# Designing an antibody against the quinol monooxygenase YgiN

The target is YgiN, a quinol monooxygenase from Sphingobium, and the binder is an antibody Fv with a heavy and a light chain.

Target sequence: MMLTILVTMTVKAEDADEFEAALNALIPLLRKTEPETLRFDCYRVARQDGVYRLLEAYTSREALDFHINNPATEAQRATFKRLLSGPTEVLTLTPLGGK

Starting antibody: VH: EVKLLESGGGLVQPGGSQKLSCAASGFDFSQFWMSWVRQAPGKGLEWIGEIGAGNSLKNYTPSLKDKFIISRDNAKNTLYLQMSKVRSEDTALYYCARNYLMALDYWGQGTTLTVSS VL: DIVMTQAAFSNPVTLGTSASISCRSSKSILENNAYSYFYWYLQKPGQSPQLLIYQDSKRASGVPDRFSSSGSGTDFTLRISRVEAEDVGVYYCAQRIFDTVTFGGGTKLEIK

Predicted complex (target, then binder):
Amino acid sequence: MMLTILVTMTVKAEDADEFEAALNALIPLLRKTEPETLRFDCYRVARQDGVYRLLEAYTSREALDFHINNPATEAQRATFKRLLSGPTEVLTLTPLGGK
Amino acid sequence: EVKLLESGGGLVQPGGSQKLSCAASGFDFSQFWMSWVRQAPGKGLEWIGEIGAGNSLKNYTPSLKDKFIISRDNAKNTLYLQMSKVRSEDTALYYCARNYLMALDYWGQGTTLTVSS
Amino acid sequence: DIVMTQAAFSNPVTLGTSASISCRSSKSILENNAYSYFYWYLQKPGQSPQLLIYQDSKRASGVPDRFSSSGSGTDFTLRISRVEAEDVGVYYCAQRIFDTVTFGGGTKLEIK
């Protein structure tokens, strides 16, 4: 079953550059190694330094599990874990359509 | 065909240190997350933690975080558990396990650590 | 802190009949979180644990279809139809929430 999730990650403002660098390094690795990751759109929340929202979509629960365990992106995900100032928030979404 | 073999157990004094090993074969070790789980005599299973395939992401049971260090050497197909300041309640059978799709799909036979005075 | 609660012993069952093993989690698995997982493991006497059920209800490779898992929220049940002598052992439930795994205390299956 296809999964669509909205992830919120928060880091300290002074860590924003390092977090974004890791995120920017991760994205091309996803394109190369994760054909079952259908969407990975990343956003900085306006006027909230260090707050990020990621809109993600996967073909299945197994595709999400691979994304979480992917060795190609592990270094970047370790950086995320080190920089997070609070728990990662995840909402599962039901798509209603789009333009 | 997947084989996991723990070693390095034995008798350790309270307050001492020990390093356990887990030799892996029959699969591409460098592609899999690995876990350590222990079982005290007559007790249930307790998850210690896990390590990512790239040796850079580690997760631990919070109460054990500062006591145990999980590491791996992908060139030697070996998983490690470093223990410090051991106490009598650390006496247990220690298993390594392979993570697959977030589950522990293969387990070793375990190695016994005994902490005595 | 997540606590997984299991009775230490099942109700005894006759070979060839059905058994049920219950597990209760202190934190709901069905709270809308894609990073929450539920499992069952079996430890036969003198053996290492083996995976039975993962991703809530999927049987691991080689596990017969007489094993099934069901449940919602905080309450989960492993059902074993046509219990065989080889099914004797301790059954552990487990839950993963993000980066932490918690096992239940285990339930010993009794055959009588």

The site is a mostly helical surface running from Arg61 to Lys81, bordered by a strand that includes Val90. It mixes charged residues such as Glu62, Asp65 and Glu74 with nonpolar ones such as Ile68 and Pro71.

All structures and binding effects here are computed, and none has been tested by experiment. Numbering is sequential along each chain; antibody residues are marked heavy or light, and unmarked residues belong to the target. Each candidate is built on and compared with the reference, the best design up to that point.

## 1. What happens on mutating heavy leucine 101 to glycine?

Predicted binding is stronger, and this candidate becomes the reference. The leucine, in CDR-H3, packs against Glu62, while the glycine makes a backbone hydrogen bond to Asn69. Light Asn32 also gains a backbone hydrogen bond to Thr92. Removing a greasy side chain from beside a carboxylate may let the loop settle closer.

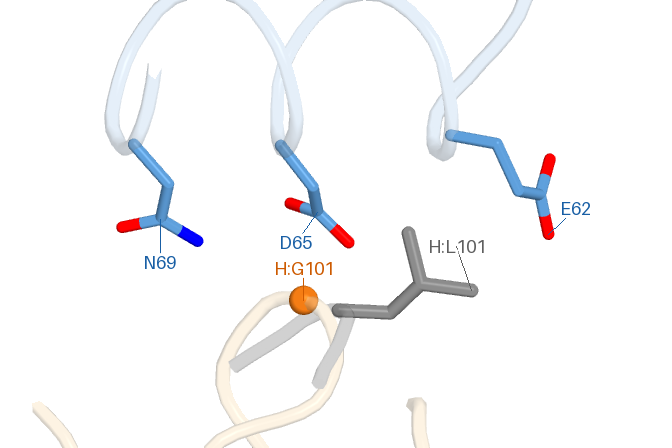
Heavy leucine 101 (gray) to glycine (orange), with the target's Glu62, Asp65 and Asn69 in blue. Here and below, any dashes link polar atoms that lie close in one sampled model; a bond that most other predictions lack is treated as absent in the text.

## 2. What does heavy asparagine 55 to glycine do?

It weakens predicted binding and is not kept. Either residue at this CDR-H2 position hydrogen-bonds to Glu74 through its backbone, but heavy Lys58 loses its backbone bond to Lys81. A more flexible loop could be responsible.

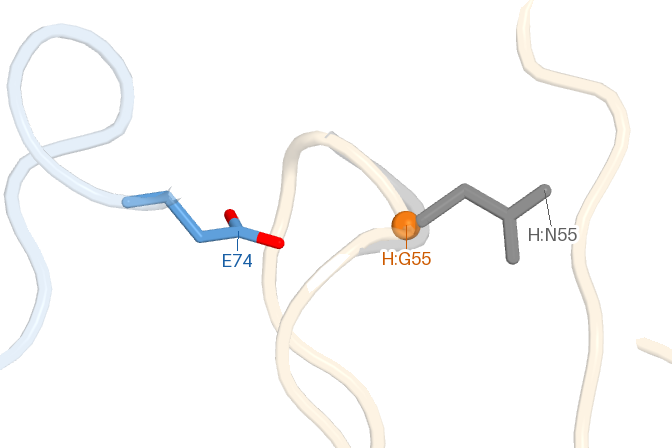
Heavy asparagine 55 to glycine, shown with Glu74.

## 3. How does heavy methionine 102 to arginine fare?

The model predicts stronger binding, so the arginine is carried forward. Both side chains lie against Asp65 and Ile68 from CDR-H3. Arginine retains a long nonpolar stem, and its positive tip plausibly suits this acidic patch, although no new salt bridge appears.

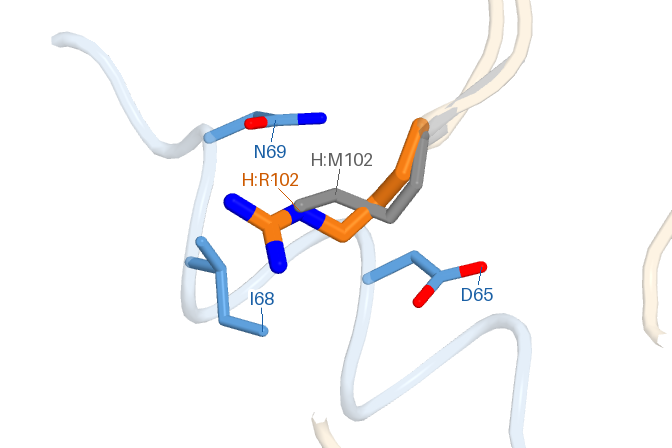
Heavy methionine 102 to arginine, with Asp65, Ile68 and Asn69.

## 4. What comes of light aspartate 99 to isoleucine?

Predicted binding is much weaker, and the reference stands. This CDR-L3 aspartate forms a salt bridge with Lys81 in the starting design but only grazes it in the reference. With isoleucine, the model finds no reliable docking arrangement. So faint a contact hardly explains the drop; charge or loop shape may matter.

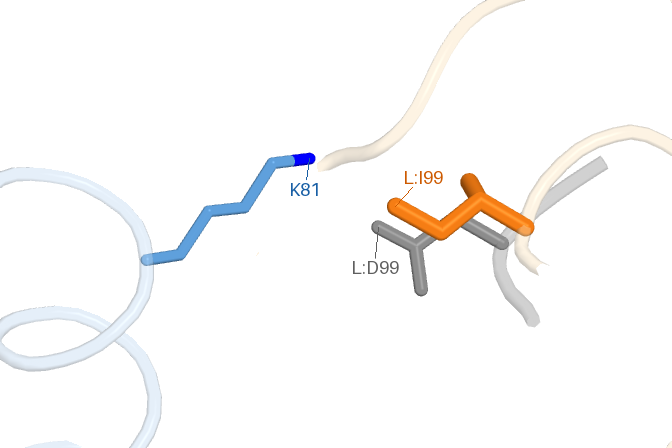
Light aspartate 99 to isoleucine, overlaid on the reference pose with Lys81.

## 5. What if heavy arginine 102 goes to tyrosine?

Predicted binding is about the same, and arginine stays. Tyrosine keeps the packing on Ile68 but leaves Asp65, which heavy Tyr100 now covers. Light Tyr35 reaches Ile5, and light Phe98 reaches Pro87. These gains seem to offset lost hydrogen bonds from heavy Trp33 to Asn69 and from heavy Asn55 and Ser56 to Glu74.

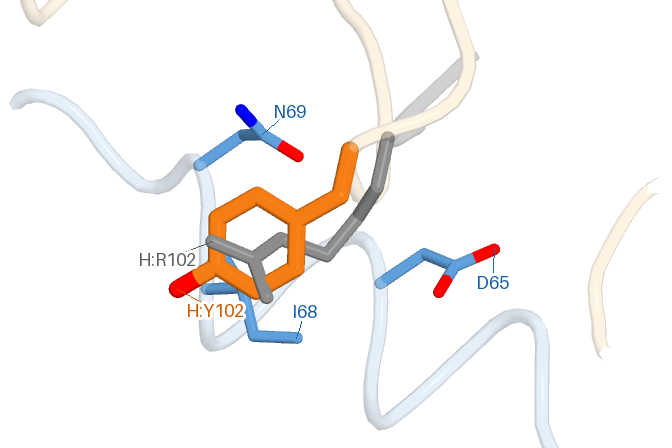
Heavy arginine 102 to tyrosine, with Asp65, Ile68 and Asn69.

## 6. What is the effect of heavy leucine 57 to glycine?

Predicted binding falls sharply, so the mutation is dropped. This CDR-H2 leucine rests on Glu74, Ala78 and Lys81 while its backbone bonds to Glu74. The glycine variant cannot be placed with confidence, suggesting that the side chain anchors the loop on the helix.

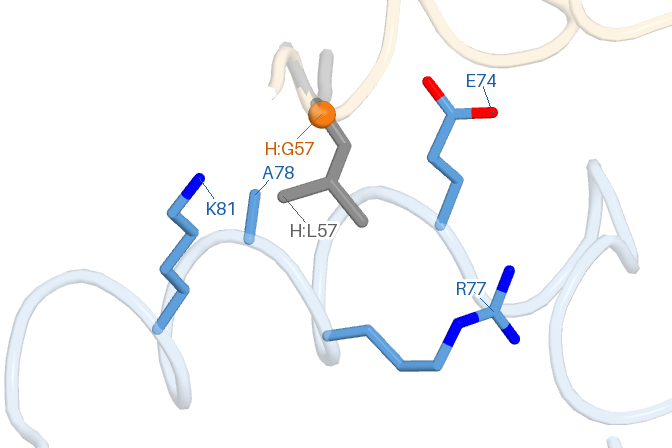
Heavy leucine 57 to glycine, overlaid on the reference pose with Glu74, Arg77, Ala78 and Lys81.

## 7. How does heavy glycine 54 to phenylalanine turn out?

This candidate is predicted to bind far more weakly and is set aside. Phenylalanine retains the glycine's backbone bond to Glu74 and adds packing on Pro71 and Glu74. However, heavy Asn55 and Leu57 lose their backbone bonds to Glu74, probably because the large ring displaces CDR-H2.

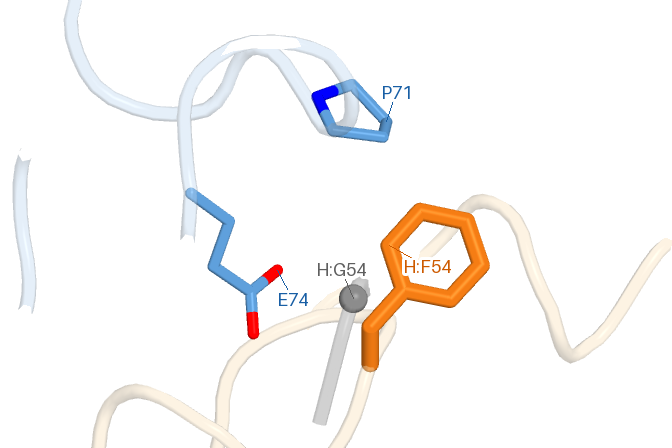
Heavy glycine 54 to phenylalanine, with Pro71 and Glu74.

## 8. What about heavy tryptophan 33 to tyrosine with light glutamine 55 to glutamate?

Together they give weaker predicted binding, and neither is kept. In CDR-H1, tyrosine still packs on Asn69 but trades the tryptophan's hydrogen bond to that residue's backbone for one to Arg77. In CDR-L2, glutamate still lies against Arg61 but loses the glutamine's bond to Asp65 and brings negative charge close to Glu62 and Asp65. Heavy Asn55, Ser56 and Leu57 also lose their backbone bonds to Glu74. Either mutation could be at fault.

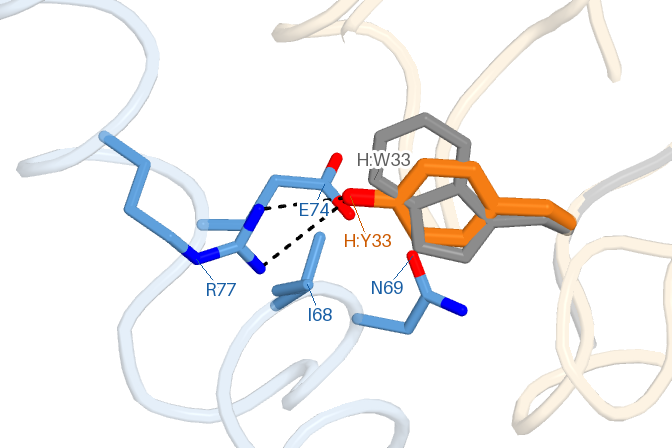
Heavy tryptophan 33 to tyrosine, with Ile68, Asn69, Glu74 and Arg77.

## 9. What follows from heavy serine 56 to asparagine with light phenylalanine 98 to histidine?

Much weaker binding is predicted, and the reference is unchanged. The serine's backbone bonds to Glu74, and the phenylalanine, in CDR-L3, covers Thr88 and Val90. The double mutant has no dependable modelled position. Crowding in CDR-H2 or a more polar ring against Val90 could contribute, but the effects cannot be separated.

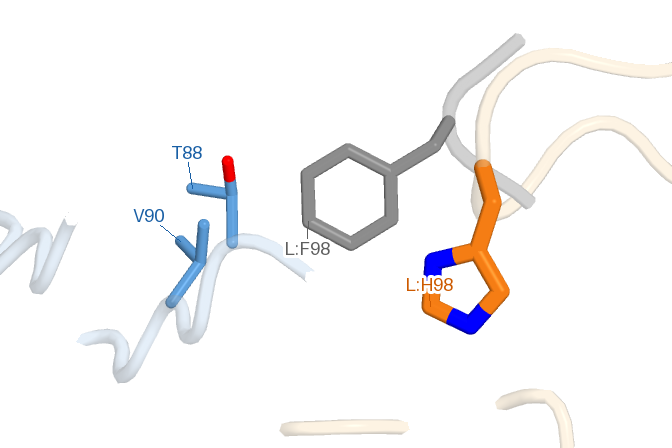
Light phenylalanine 98 to histidine, overlaid on the reference pose with Thr88 and Val90.

## 10. What does heavy leucine 57 to phenylalanine do?

It greatly weakens predicted binding, so leucine remains. No convincing complex emerges to replace the leucine's contacts with Glu74, Ala78 and Lys81. Since glycine also fares badly, the site seems to need a particular size and shape as well as hydrophobicity.

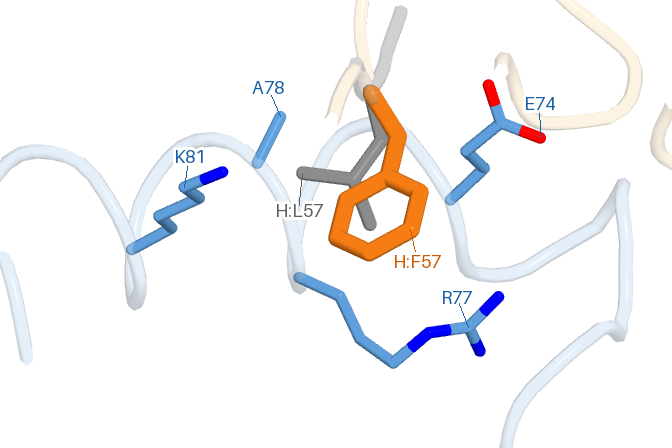
Heavy leucine 57 to phenylalanine, overlaid on the reference pose with Glu74, Arg77, Ala78 and Lys81.

## 11. How does light isoleucine 97 to leucine fare?

Predicted binding is far weaker, and the candidate is discarded. The isoleucine has no consistent contact with the target, yet the leucine variant's docking is uncertain. Contacts do not explain this, though branching near the backbone may help shape CDR-L3.

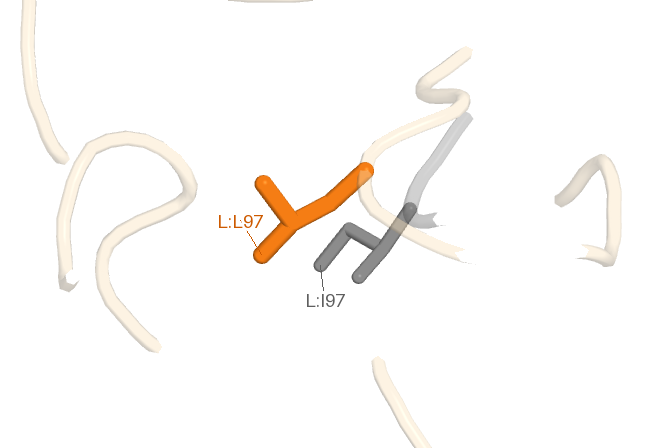
Light isoleucine 97 to leucine, overlaid on the reference pose, with no target residue near enough to draw.

## 12. What happens with light glutamine 55 to lysine?

The result is a large loss in predicted binding, and glutamine stays. Lysine replaces the packing on Arg61 and hydrogen bond to Asp65 with salt bridges to Glu62 and Asp65, and light Tyr35 gains contact with Ile5. Meanwhile, light Asn32 loses its hydrogen bonding to Thr92. The new charge pairs may draw the light chain away from the strand.

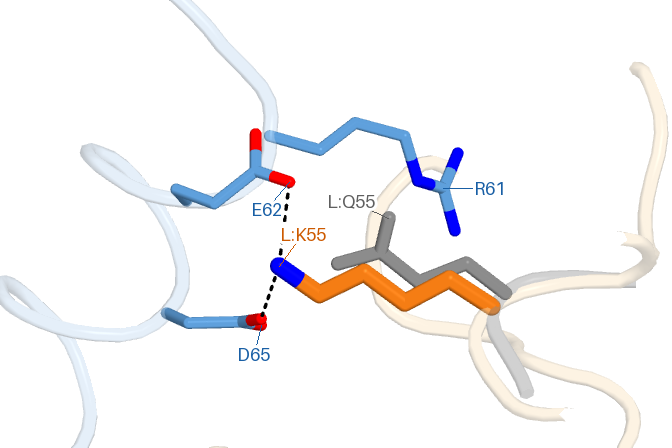
Light glutamine 55 to lysine, with Arg61, Glu62 and Asp65.

## 13. What about heavy asparagine 59 to isoleucine with heavy arginine 102 to phenylalanine?

The pair is predicted to bind much more weakly and is not adopted. Isoleucine, in CDR-H2, cannot make the asparagine's hydrogen bond and only brushes Lys81, while phenylalanine packs on Asp65 and Ile68 as arginine does. Light Ser36 gains a backbone bond to Arg61, but contacts from heavy Lys58 to Lys81, light Gln55 to Arg61 and light Phe98 to Val90 disappear. Tyrosine's tolerance at heavy 102 casts suspicion on the isoleucine, but neither mutation is tested alone.

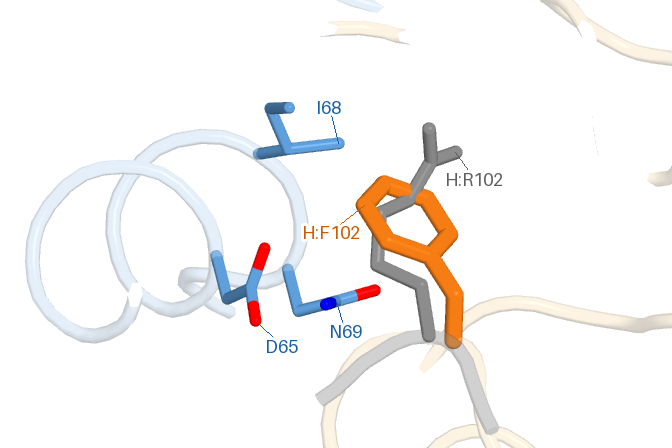
Heavy arginine 102 to phenylalanine, with Asp65, Ile68 and Asn69.

## 14. What comes of heavy leucine 57 to arginine?

Predicted binding drops steeply, and the reference holds. The model cannot settle on a complex once the leucine's packing on Glu74, Ala78 and Lys81 is changed. Arginine would add positive charge near Arg77 and Lys81, but poor fit is the explanation it shares with glycine and phenylalanine.

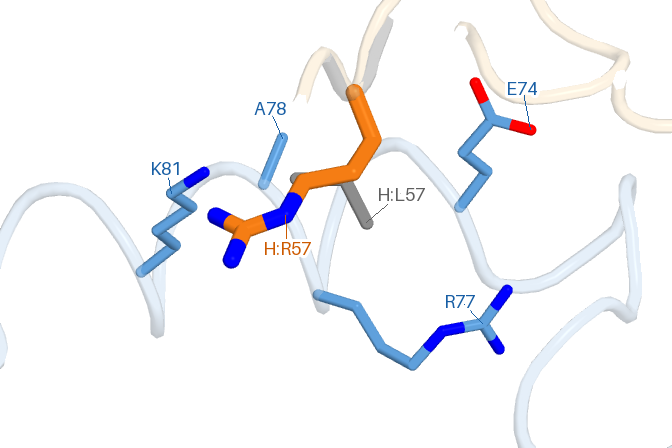
Heavy leucine 57 to arginine, overlaid on the reference pose with Glu74, Arg77, Ala78 and Lys81.

## 15. What is the effect of heavy alanine 53 to asparagine?

Far weaker binding is predicted, so alanine is retained. It sits against Pro71 and bonds to Glu74 through its backbone, whereas asparagine keeps no stable contact. The antibody shifts, breaking hydrogen bonds from heavy Trp33 to Asn69 and from heavy Asn55 and Leu57 to Glu74. There appears to be little room at this CDR-H2 position.

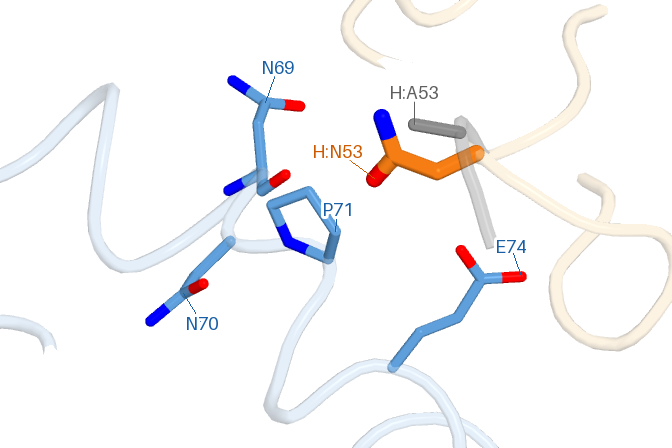
Heavy alanine 53 to asparagine, with Asn69, Asn70, Pro71 and Glu74.

## 16. How does heavy glycine 54 to threonine turn out?

Predicted binding is stronger, making this the new reference. Threonine keeps the backbone bond to Glu74, adds a side-chain hydrogen bond to it and packs on Pro71. Unlike phenylalanine, it seems small enough to add contact without disturbing its neighbours.

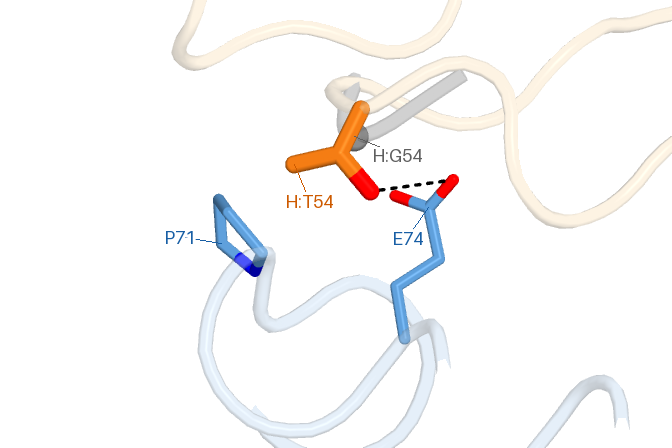
Heavy glycine 54 to threonine, with Pro71 and Glu74.

## 17. What follows from heavy asparagine 55 to glycine with light serine 36 to tryptophan?

The combination strengthens predicted binding, and both mutations are kept. Glycine preserves the backbone bond to Glu74, and heavy Thr54 now packs on that residue too. In CDR-L1, the serine has no lasting target contact and the tryptophan just grazes Arg61. Light Phe98 loses its packing on Thr88 and Val90. The glycine alone was unfavorable in candidate 2, before heavy Thr54 and Arg102 were present, so the gain cannot be assigned to either mutation.

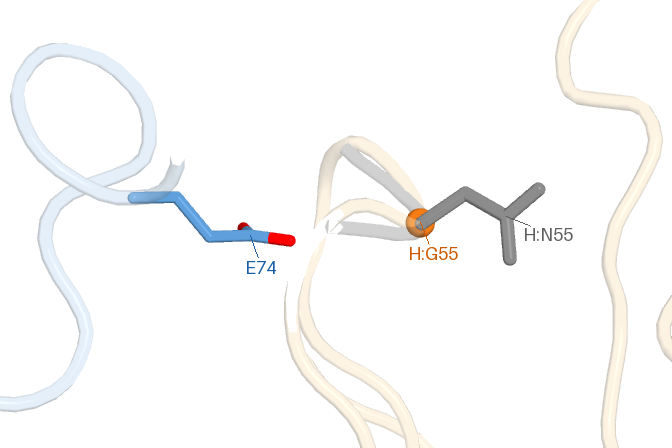
Heavy asparagine 55 to glycine, shown with Glu74.

## Which design is best overall?

Candidate 17 is, with much stronger predicted binding than the starting antibody and a confidently modelled interface. It carries heavy Thr54, Gly55, Gly101 and Arg102, plus light Trp36.

Final antibody: VH: EVKLLESGGGLVQPGGSQKLSCAASGFDFSQFWMSWVRQAPGKGLEWIGEIGATGSLKNYTPSLKDKFIISRDNAKNTLYLQMSKVRSEDTALYYCARNYGRALDYWGQGTTLTVSS VL: DIVMTQAAFSNPVTLGTSASISCRSSKSILENNAYWYFYWYLQKPGQSPQLLIYQDSKRASGVPDRFSSSGSGTDFTLRISRVEAEDVGVYYCAQRIFDTVTFGGGTKLEIK

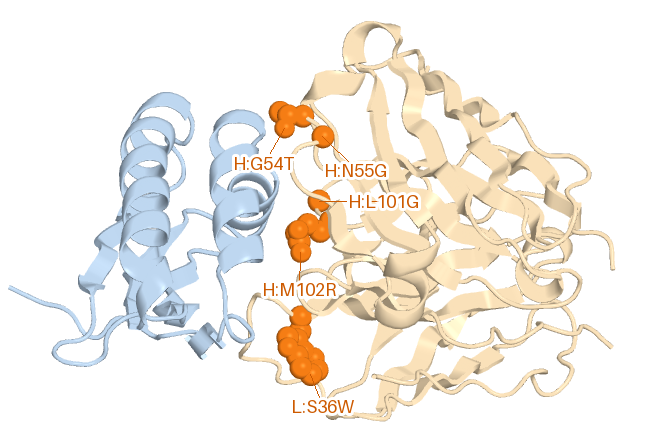
The final complex, with the target in pale blue, the antibody in pale orange and side chains that differ from the start as orange spheres.

## What does this target want from a binder?

The predictions favor a CDR-H2 whose backbone, from heavy 53 to 57, wraps Glu74 in hydrogen bonds. That goes with a small alanine at heavy 53, a compact hydrogen-bonding threonine at heavy 54, and leucine at heavy 57 against the helix. Beside them, heavy Trp33 holds Asn69, and heavy Asn59 and the heavy Lys58 backbone hold Lys81.

In CDR-H3, the models prefer glycine at heavy 101 and a large residue over Ile68 at heavy 102, with arginine and tyrosine comparable. On the light chain, Tyr35 covers Ile68 and Val90, Tyr37 meets Arg61 and Asp65, Lys58 pairs with Glu62, and Asn32 bonds to Thr92. Neutral glutamine is favored at light 55.

The predictions argue against bulk at heavy 53 or 54, replacing heavy Leu57, and altering light Ile97 or Asp99 despite their scant contact. Added packing or salt bridges tend not to pay when they cost the hydrogen bonds to Glu74 or Thr92.